Mutating a minibinder against a Sporosarcina DUF2508 protein

The target was a DUF2508 domain-containing protein from an unclassified Sporosarcina, possibly just one domain of the full protein. Its site comprised a helical stretch, the short strand after it and the nearby loops.

Target sequence: MKLTNYRRQDIERAADLKKMAMHQIEALELCNWTDDMEEAVFRAETLLEMFKQVRVMQHMKRMDSSTHALATKLIAQGINAQAIKFTHKKAD

Starting minibinder, 65 residues: SPSIVPRVIRVAKYDGDKELDADALRERVRALVLADPDLLPPLVDIEVEEDGENYYLVIIRPLVN

Structure prediction before any mutation:
Amino acid sequence: MKLTNYRRQDIERAADLKKMAMHQIEALELCNWTDDMEEAVFRAETLLEMFKQVRVMQHMKRMDSSTHALATKLIAQGINAQAIKFTHKKAD
Amino acid sequence: SPSIVPRVIRVAKYDGDKELDADALRERVRALVLADPDLLPPLVDIEVEEDGENYYLVIIRPLVN
């Protein structure tokens, strides 16, 4: 697991999801050997949902660092900009 | 916990006496995002709202679902 792909607050949950995903992968390997395609489909769908959640966490990490980089690029163009955290709307 | 939370940049509305146009700001941000595809996910929504008299908020949301 590459820790740099995740925000500090997401590391524990991402690690747990990837561990559970490994269990699904191992079970899928067994389903393939035993030709149990109904269970295989169920486990593949479960694995997909776990990967979607991990992908969202990686997108959130990229957005956090990219927001600061974007603010820096605006400052380089002479625009007075600052990245702010957890602001939804009109919150200061 | 994996809910999508907007990311926000606060921008001063004025440079001296000149007011920065909100639509121009939005388009400049979009141009920066398009120029560097590693900067942000490719599907984002960019909106500019006023934050009092002296600031804008540039609000960035991922559009992937």

All structures and changes in binding described here came from computer prediction, with nothing measured at the bench.

At the start, the binder's first strand paired with the target through backbone hydrogen bonds from Val8, Arg10 and Ala12 to target Ile84, Gln82 and Asn80, respectively. Binder Ile9, Val29 and Leu32 covered a hydrophobic patch around target Leu70 and Leu74, while binder Arg7 formed a salt bridge with target Asp64. Each step was made on the current lead, meaning the best design up to that point, and compared with it.

Step 1. Binder Val64, in the third strand and without a steady target contact, was mutated to Leu. Predicted binding was about the same, so Val stayed. The longer side chain reached target Val56 and His59, and binder Ile4 met target Met60, but the extra packing brought no clear benefit.

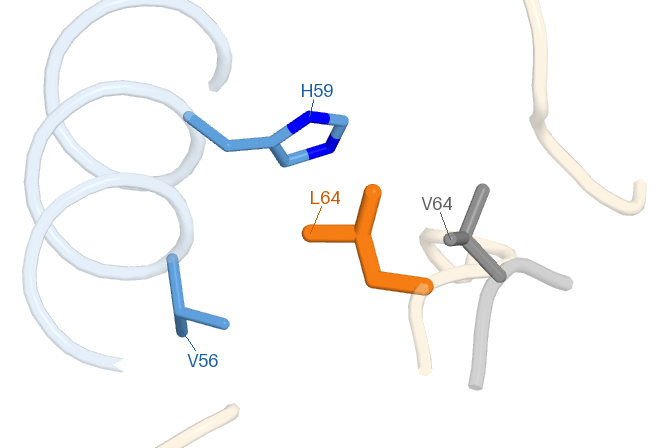
Binder Val64 to Leu, with the old side chain in gray, the new one in orange, and target Val56 and His59 in blue. Here and below, any dashes link polar atoms that lie close in one sampled model; the text goes by what most predictions agree on, which may be fewer bonds.

Step 2. Ile59 to Asn changed another third-strand binder residue that had no consistent contact with the target. The variant scored about level with the current lead and was not kept. Asn made no steady contact either, which probably explained the indifference.

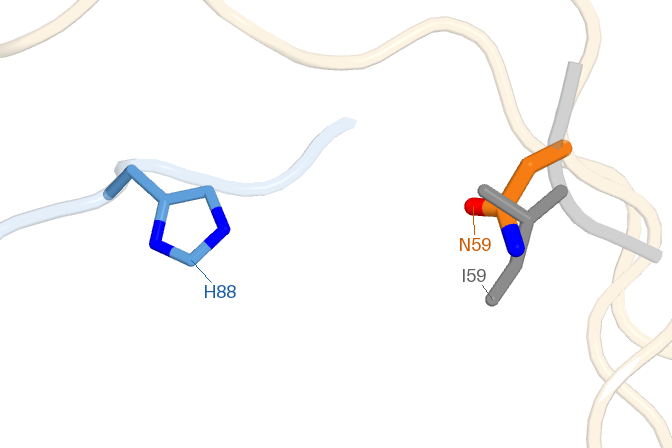
Binder Ile59 to Asn, shown with target His88.

Step 3. At the binder's N-terminus, Ser1, which only grazed target Arg13, became Asp. Computed binding hardly moved, and the current lead stood. Despite its negative charge, Asp found no lasting partner on the target.

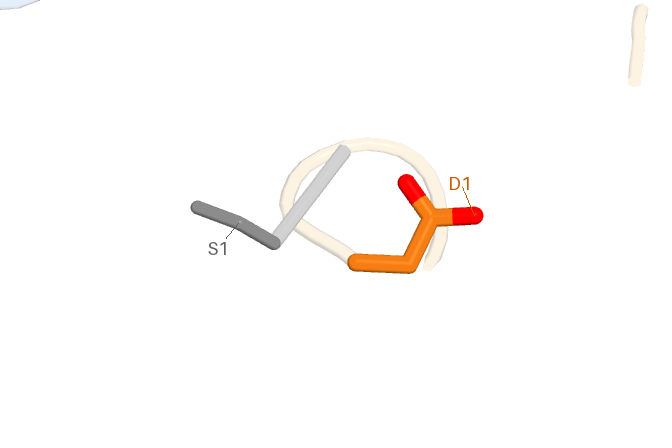
Binder Ser1 to Asp, with the old binder laid onto the new pose and no target residue near enough to draw.

Step 4. Four binder mutations came together: Val8 to Asn, Val29 to Trp, Pro41 to Ile and Glu49 to Tyr. Val8 had paired with target Ile84, first-helix Val29 had rested on target Leu70 and Leu74, and loop residue Pro41 had touched target Met63. Glu49, in the second strand, had no steady contact. By the model, the variant was less likely to bind, and it was dropped. It could not be placed reliably on the target. A polar residue in the pairing strand or a bulky Trp at the leucine patch might have been responsible, but neither was tested alone.

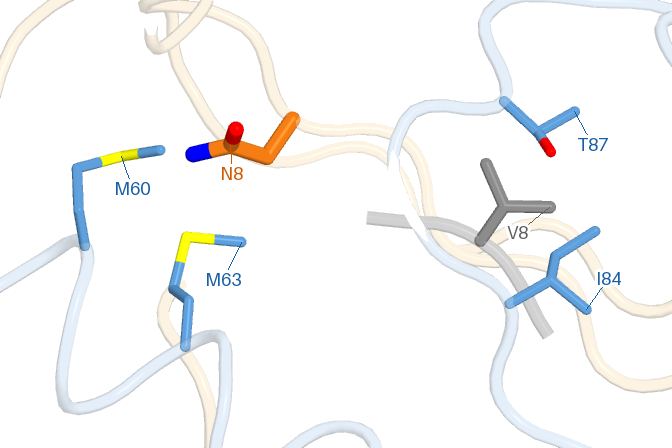
Binder Val8 to Asn, with the variant laid onto the earlier pose beside target Met60, Met63, Ile84 and Thr87.

Step 5. Leu39 to Pro altered a binder loop residue that lay against target Ala69, Leu70 and Lys73 and made a backbone hydrogen bond to target Ser66. Predicted binding was stronger, and this became the current lead. Pro only brushed target Arg62, and the pose shifted. Binder Arg7 traded its salt bridge with target Asp64 for a hydrogen bond to target Ser66 and moved away from the target's own Arg7, while binder Ile9 lost target Thr67. The contacts alone did not explain the gain, though a stiffer loop or less charge repulsion may have contributed.

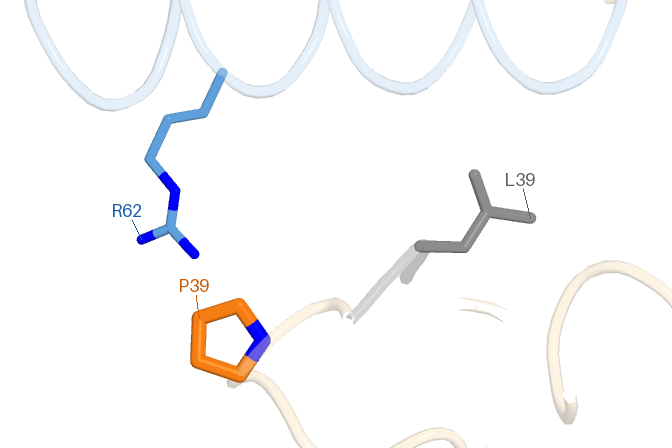
Binder Leu39 to Pro near target Arg62, with the old binder laid onto the new pose.

Step 6. Binder Arg7, in the first strand, was mutated to Gln. It had been lying along target Met63, Ser66 and Thr67, hydrogen bonded to the serine. Computed binding went down, so Arg was retained. No dependable pose emerged, but the shorter, neutral Gln plausibly lacked the reach or charge that suited this part of the target helix.

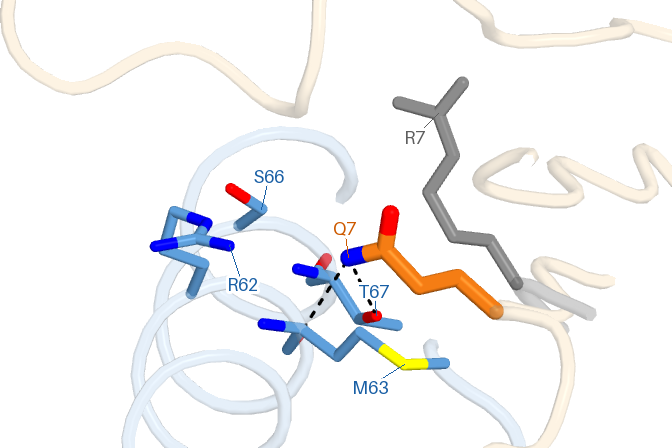
Binder Arg7 to Gln, with target Arg62, Met63, Ser66 and Thr67.

Step 7. Leu25 to Lys put a charge in the binder's first helix, at a position in only glancing contact with target Ile79. The variant scored far below the current lead and was discarded. Its placement was uncertain. So slight a contact hardly accounted for the loss, and Leu25 may instead have supported the binder's own hydrophobic core.

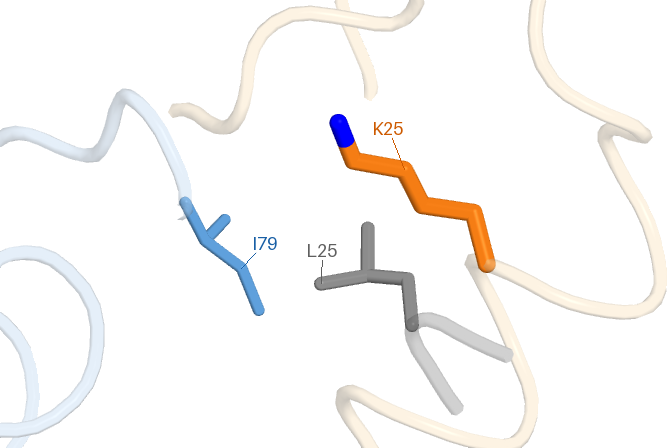
Binder Leu25 to Lys beside target Ile79.

Step 8. Binder Ala12, which touched target Asn80 and shared a backbone hydrogen bond with it, was changed to Pro. Predicted binding was much weaker, and Ala stayed. The model settled on no clear complex. Proline lacks a backbone NH and fits poorly within a paired strand, so it probably disrupted this end of the pairing.

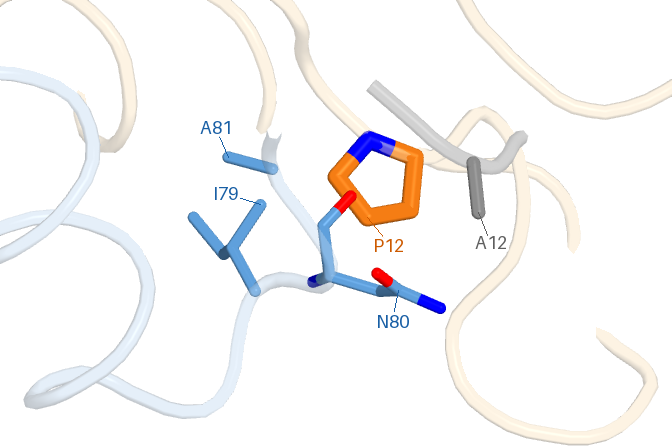
Binder Ala12 to Pro, with the variant laid onto the earlier pose near target Ile79, Asn80 and Ala81.

Step 9. The binder received Pro6 to Asp, Arg28 to Lys, Val29 to Ile and Leu40 to Gly. First-strand Pro6 had rested on target Phe86. In the helix, Arg28 had touched target Leu74, Gln77 and Ile79, and Val29 had touched target Leu74. Loop residue Leu40 had just reached target Arg62. Computed binding fell, and the set was rejected. With no trustworthy pose and four simultaneous changes, this step could not single out a cause.

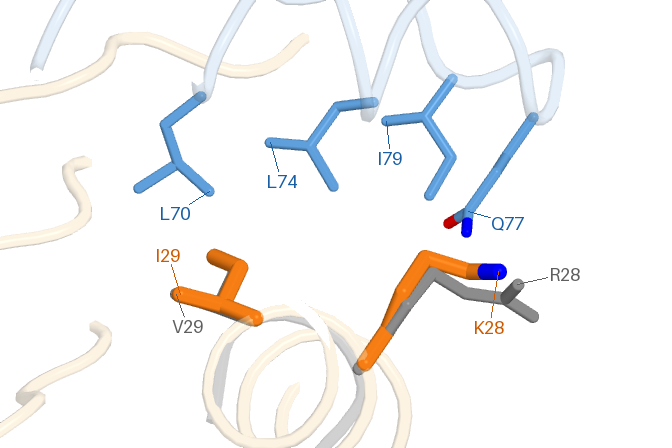
Binder Arg28 to Lys and Val29 to Ile, with the variant laid onto the earlier pose by target Leu70, Leu74, Gln77 and Ile79.

Step 10. Val8 to Leu enlarged the binder strand residue that paired with and leaned on target Ile84. The design was less likely to bind, by the model, so Val remained. Leu preserved both interactions and added target Phe86, but binder Ile9 lost contact with target Ala81. Valine's beta-branched shape may have held the strand in better alignment, a feature that the Asn in step 4 also lacked.

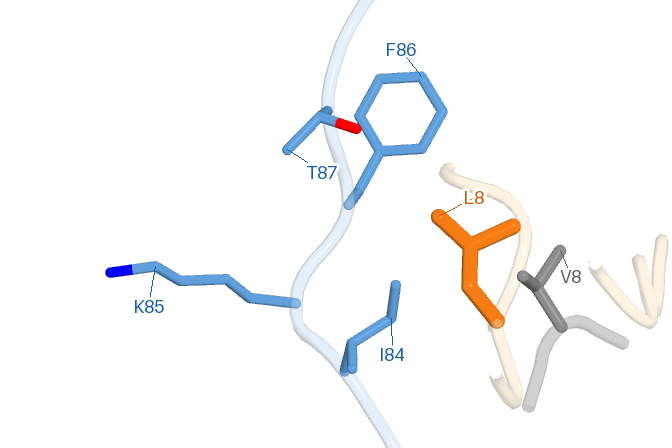
Binder Val8 to Leu, with target Ile84, Lys85, Phe86 and Thr87.

Step 11. Binder Arg10, backbone bonded to target Gln82 and lying against target Ile84, became Tyr. Computed binding dropped sharply, and the mutation was not kept. There was no reliable pose to inspect. Because Tyr can make the same backbone bonds, the loss suggested that Arg's charge or flexibility mattered in the middle of this strand.

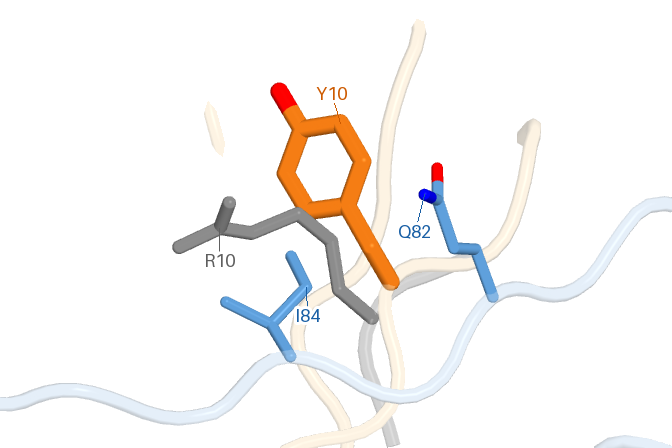
Binder Arg10 to Tyr, with target Gln82 and Ile84.

Step 12. This step combined binder Ser1 to Asp, Arg28 to Lys, Pro39 to Leu and Ile46 to Val. Ser1 and Pro39 had been skimming target Arg55 and Arg62, respectively, Arg28 had touched target Leu74, Gln77 and Ile79, and second-strand Ile46 had no steady contact. The combination scored below the current lead and was set aside. In a shifted pose, binder Asp1 formed a salt bridge with target Arg13, and Lys28 hydrogen bonded to target Gln77 and touched target Ile79. Binder Leu39 recovered its original contacts, and binder Arg7 regained target Asp64. These attractive contacts did not explain the decline. Undoing step 5 was a plausible cause, though it was not isolated here.

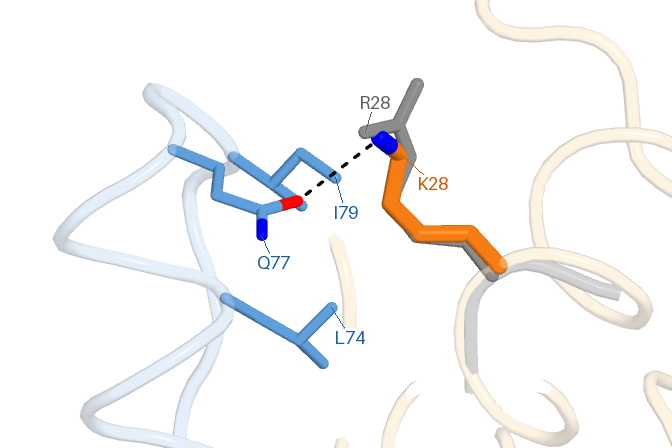
Binder Arg28 to Lys near target Leu74, Gln77 and Ile79, with the old binder laid onto the new pose.

Step 13. Pro6 to Asp was made alone, replacing the binder ring that sat against target Phe86. Predicted binding weakened, so Pro stayed. The variant had no well-defined position on the target. A charged carboxylate was probably a poor substitute beside an aromatic ring, and this mutation might have been enough to cause the loss in step 9.

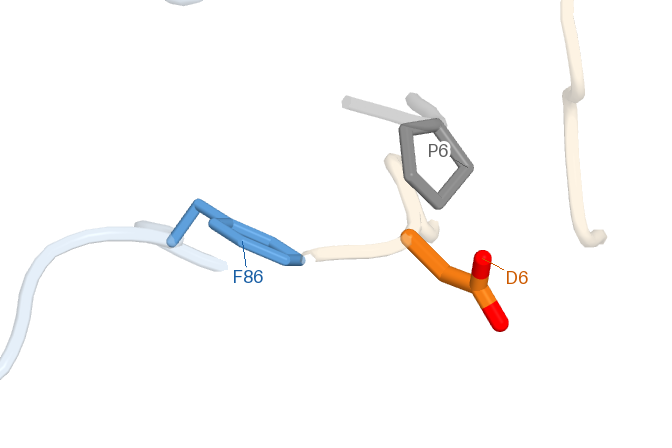
Binder Pro6 to Asp, with the variant laid onto the earlier pose beside target Phe86.

Step 14. Binder Arg28 to Lys, Leu40 to Asp, Pro41 to Thr and Gly52 to Asp went in together. Arg28 had lain on target Leu74, Gln77 and Ile79, and Leu40 had grazed target Arg62. Neither loop Pro41 nor second-strand Gly52 had a steady contact. Computed binding went up, and all four were carried into the current lead. Lys28 kept target Leu74 and Ile79 and hydrogen bonded to target Gln77. Asp40 formed a salt bridge with target Arg62, both Asp40 and Thr41 met target His59, and Asp52 had no steady partner. As the pose shifted, binder Arg7 returned from target Ser66 to Asp64, again near target Arg7, and binder Ile9 regained target Thr67. The loop's new polar contacts seemed a reasonable explanation, but no single mutation could be credited.

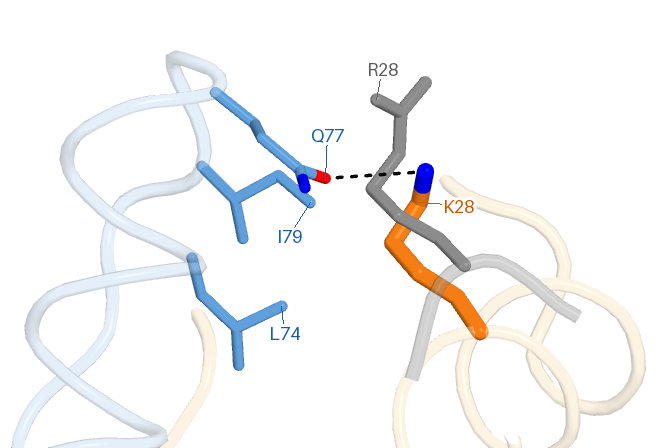
Binder Arg28 to Lys, with target Leu74, Gln77 and Ile79.

Step 15. Ile9 to Ala shortened the binder strand residue nestled among target Thr67, Leu70, Ala71 and Leu74. By the model, this design was far less likely to bind, and Ile was retained. Ala only skimmed target Gln82, Ala83 and Ile84. The pose moved, bringing binder Val29 and Leu32 onto target Leu70 and costing binder Arg7 its contacts with target Met63 and Asp64. A methyl group was apparently too small to anchor the strand against the target helix.

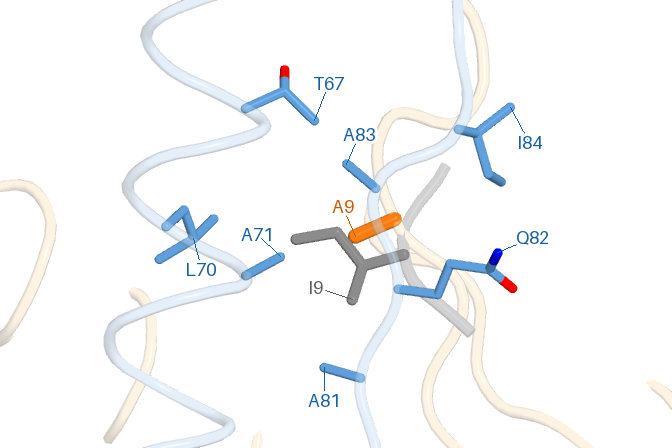
Binder Ile9 to Ala, with target Thr67, Leu70, Ala71 and Ala81 through Ile84.

Step 16. Binder Pro62, in the third strand and by then without a steady target contact, was mutated to Phe. The variant scored above the current lead and replaced it. The ring settled against target Met63, as did binder Val5, and binder Ile9 picked up target Ala81. Binder Pro6 moved from target Phe86 to Ala91, while binder Arg10 lost a hydrogen bond to target Gln82 and binder Val33 left target Leu70. Covering the nonpolar methionine probably outweighed those losses, and removing a proline may also have suited the strand.

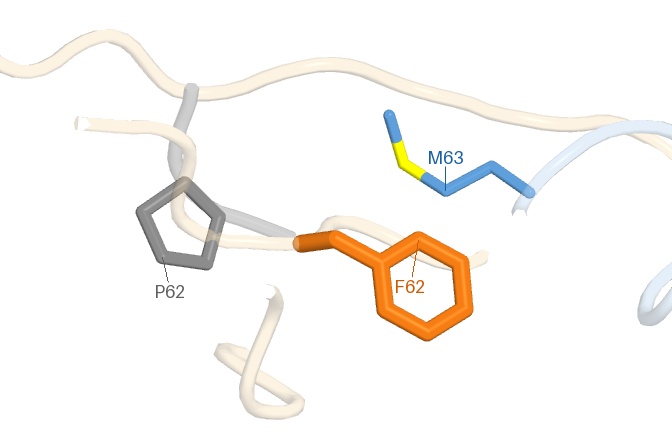
Binder Pro62 to Phe beside target Met63.

Step 17. Val64 to Lys changed a third-strand binder residue that now sat against target Val56 and Met63. Predicted binding was far weaker, so Val stayed. Lys touched only target His59, binder Thr41 lost target His59 and Met63, and binder Ile9 lost target Ala71. Since Leu had been tolerated in step 1, albeit in an earlier design, charge at a hydrophobic patch seemed a likelier problem than size alone.

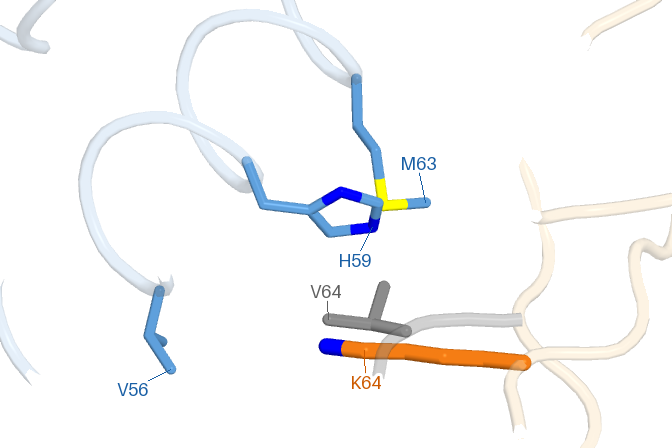
Binder Val64 to Lys, with target Val56, His59 and Met63.

Step 18. Binder loop residue Thr41, in contact with target His59 and Met63, became Ala. Computed binding went down steeply, and the mutation was discarded. Ala made no steady contact, binder Val64 lost target Val56, and binder Pro6 lost target Ala91. Thr apparently helped seat the loop on the target helix, although this did not show that it alone had produced the gain in step 14.

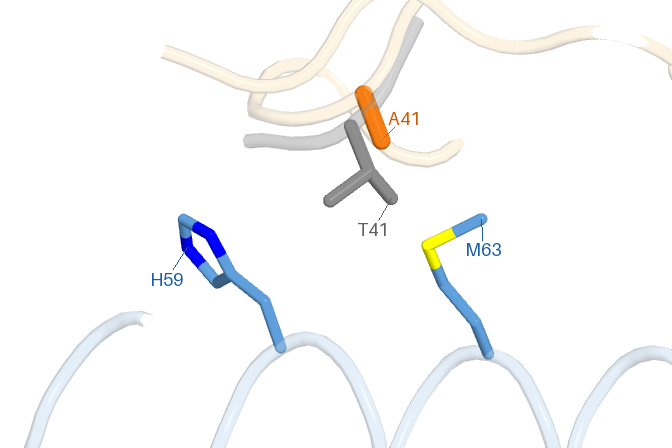
Binder Thr41 to Ala, with target His59 and Met63.

Step 19. Asp36 to Thr removed a charge from a binder loop position with no regular target contact. Predicted binding was essentially unchanged, and the current lead stood. Thr made only a faint contact with target Lys73, consistent with a position at the rim of the interface.

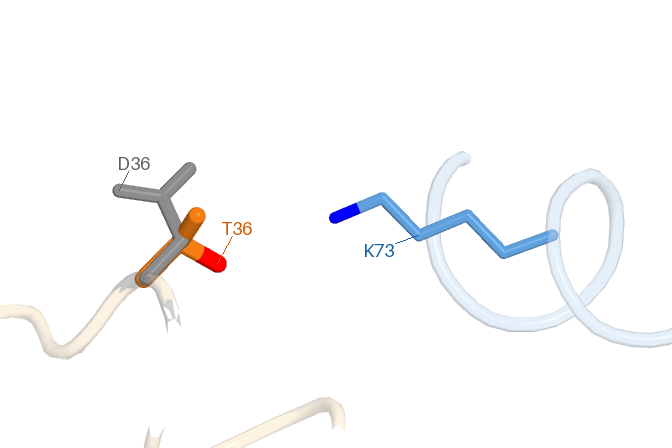
Binder Asp36 to Thr near target Lys73.

The best design overall was the one from step 16, with a confidently modelled interface and far stronger predicted binding than the start. It carried Arg28 to Lys, Leu39 to Pro, Leu40 to Asp, Pro41 to Thr, Gly52 to Asp and Pro62 to Phe.

Final sequence: SPSIVPRVIRVAKYDGDKELDADALREKVRALVLADPDPDTPLVDIEVEEDDENYYLVIIRFLVN

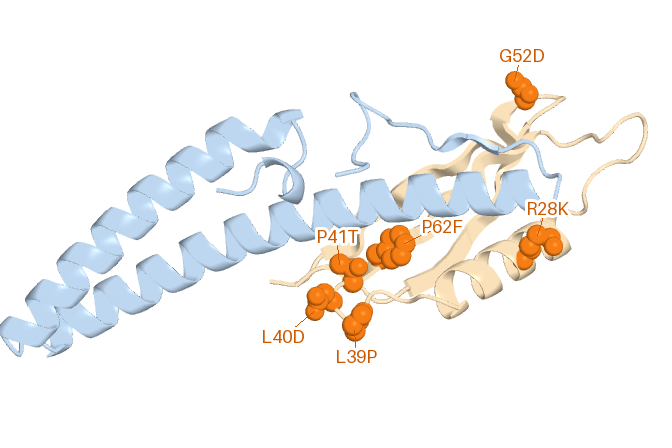
The whole final complex, with the target in pale blue, the binder in pale orange and the side chains that differ from the start as orange spheres.

For this target, the predictions favored a binder strand paired with target Asn80, Gln82 and Ile84, keeping Val8, Arg10 and Ala12, with Pro6 and a long, positive Arg7 leading into the pairing. They also favored a large hydrophobic side chain at binder position 9 against the target's Leu70 and Leu74 patch, where binder Lys28, Val29 and Leu32 also sat. Around target Val56, His59 and Met63, the preferred binder residues were an aromatic Phe62, a nonpolar Val64 and Thr41. Pro was favored at binder position 39, flanked by Asp38 and Asp40, which formed salt bridges with target Arg62, although neither acid was tested alone.

The binder changes to avoid, by the model, were above all Pro at position 12, Tyr at 10, Lys at 25 or 64, and trimming Ile9 or Thr41 to Ala. Asp at 6, Gln at 7 and Leu at 8 also weakened predicted binding, though less severely.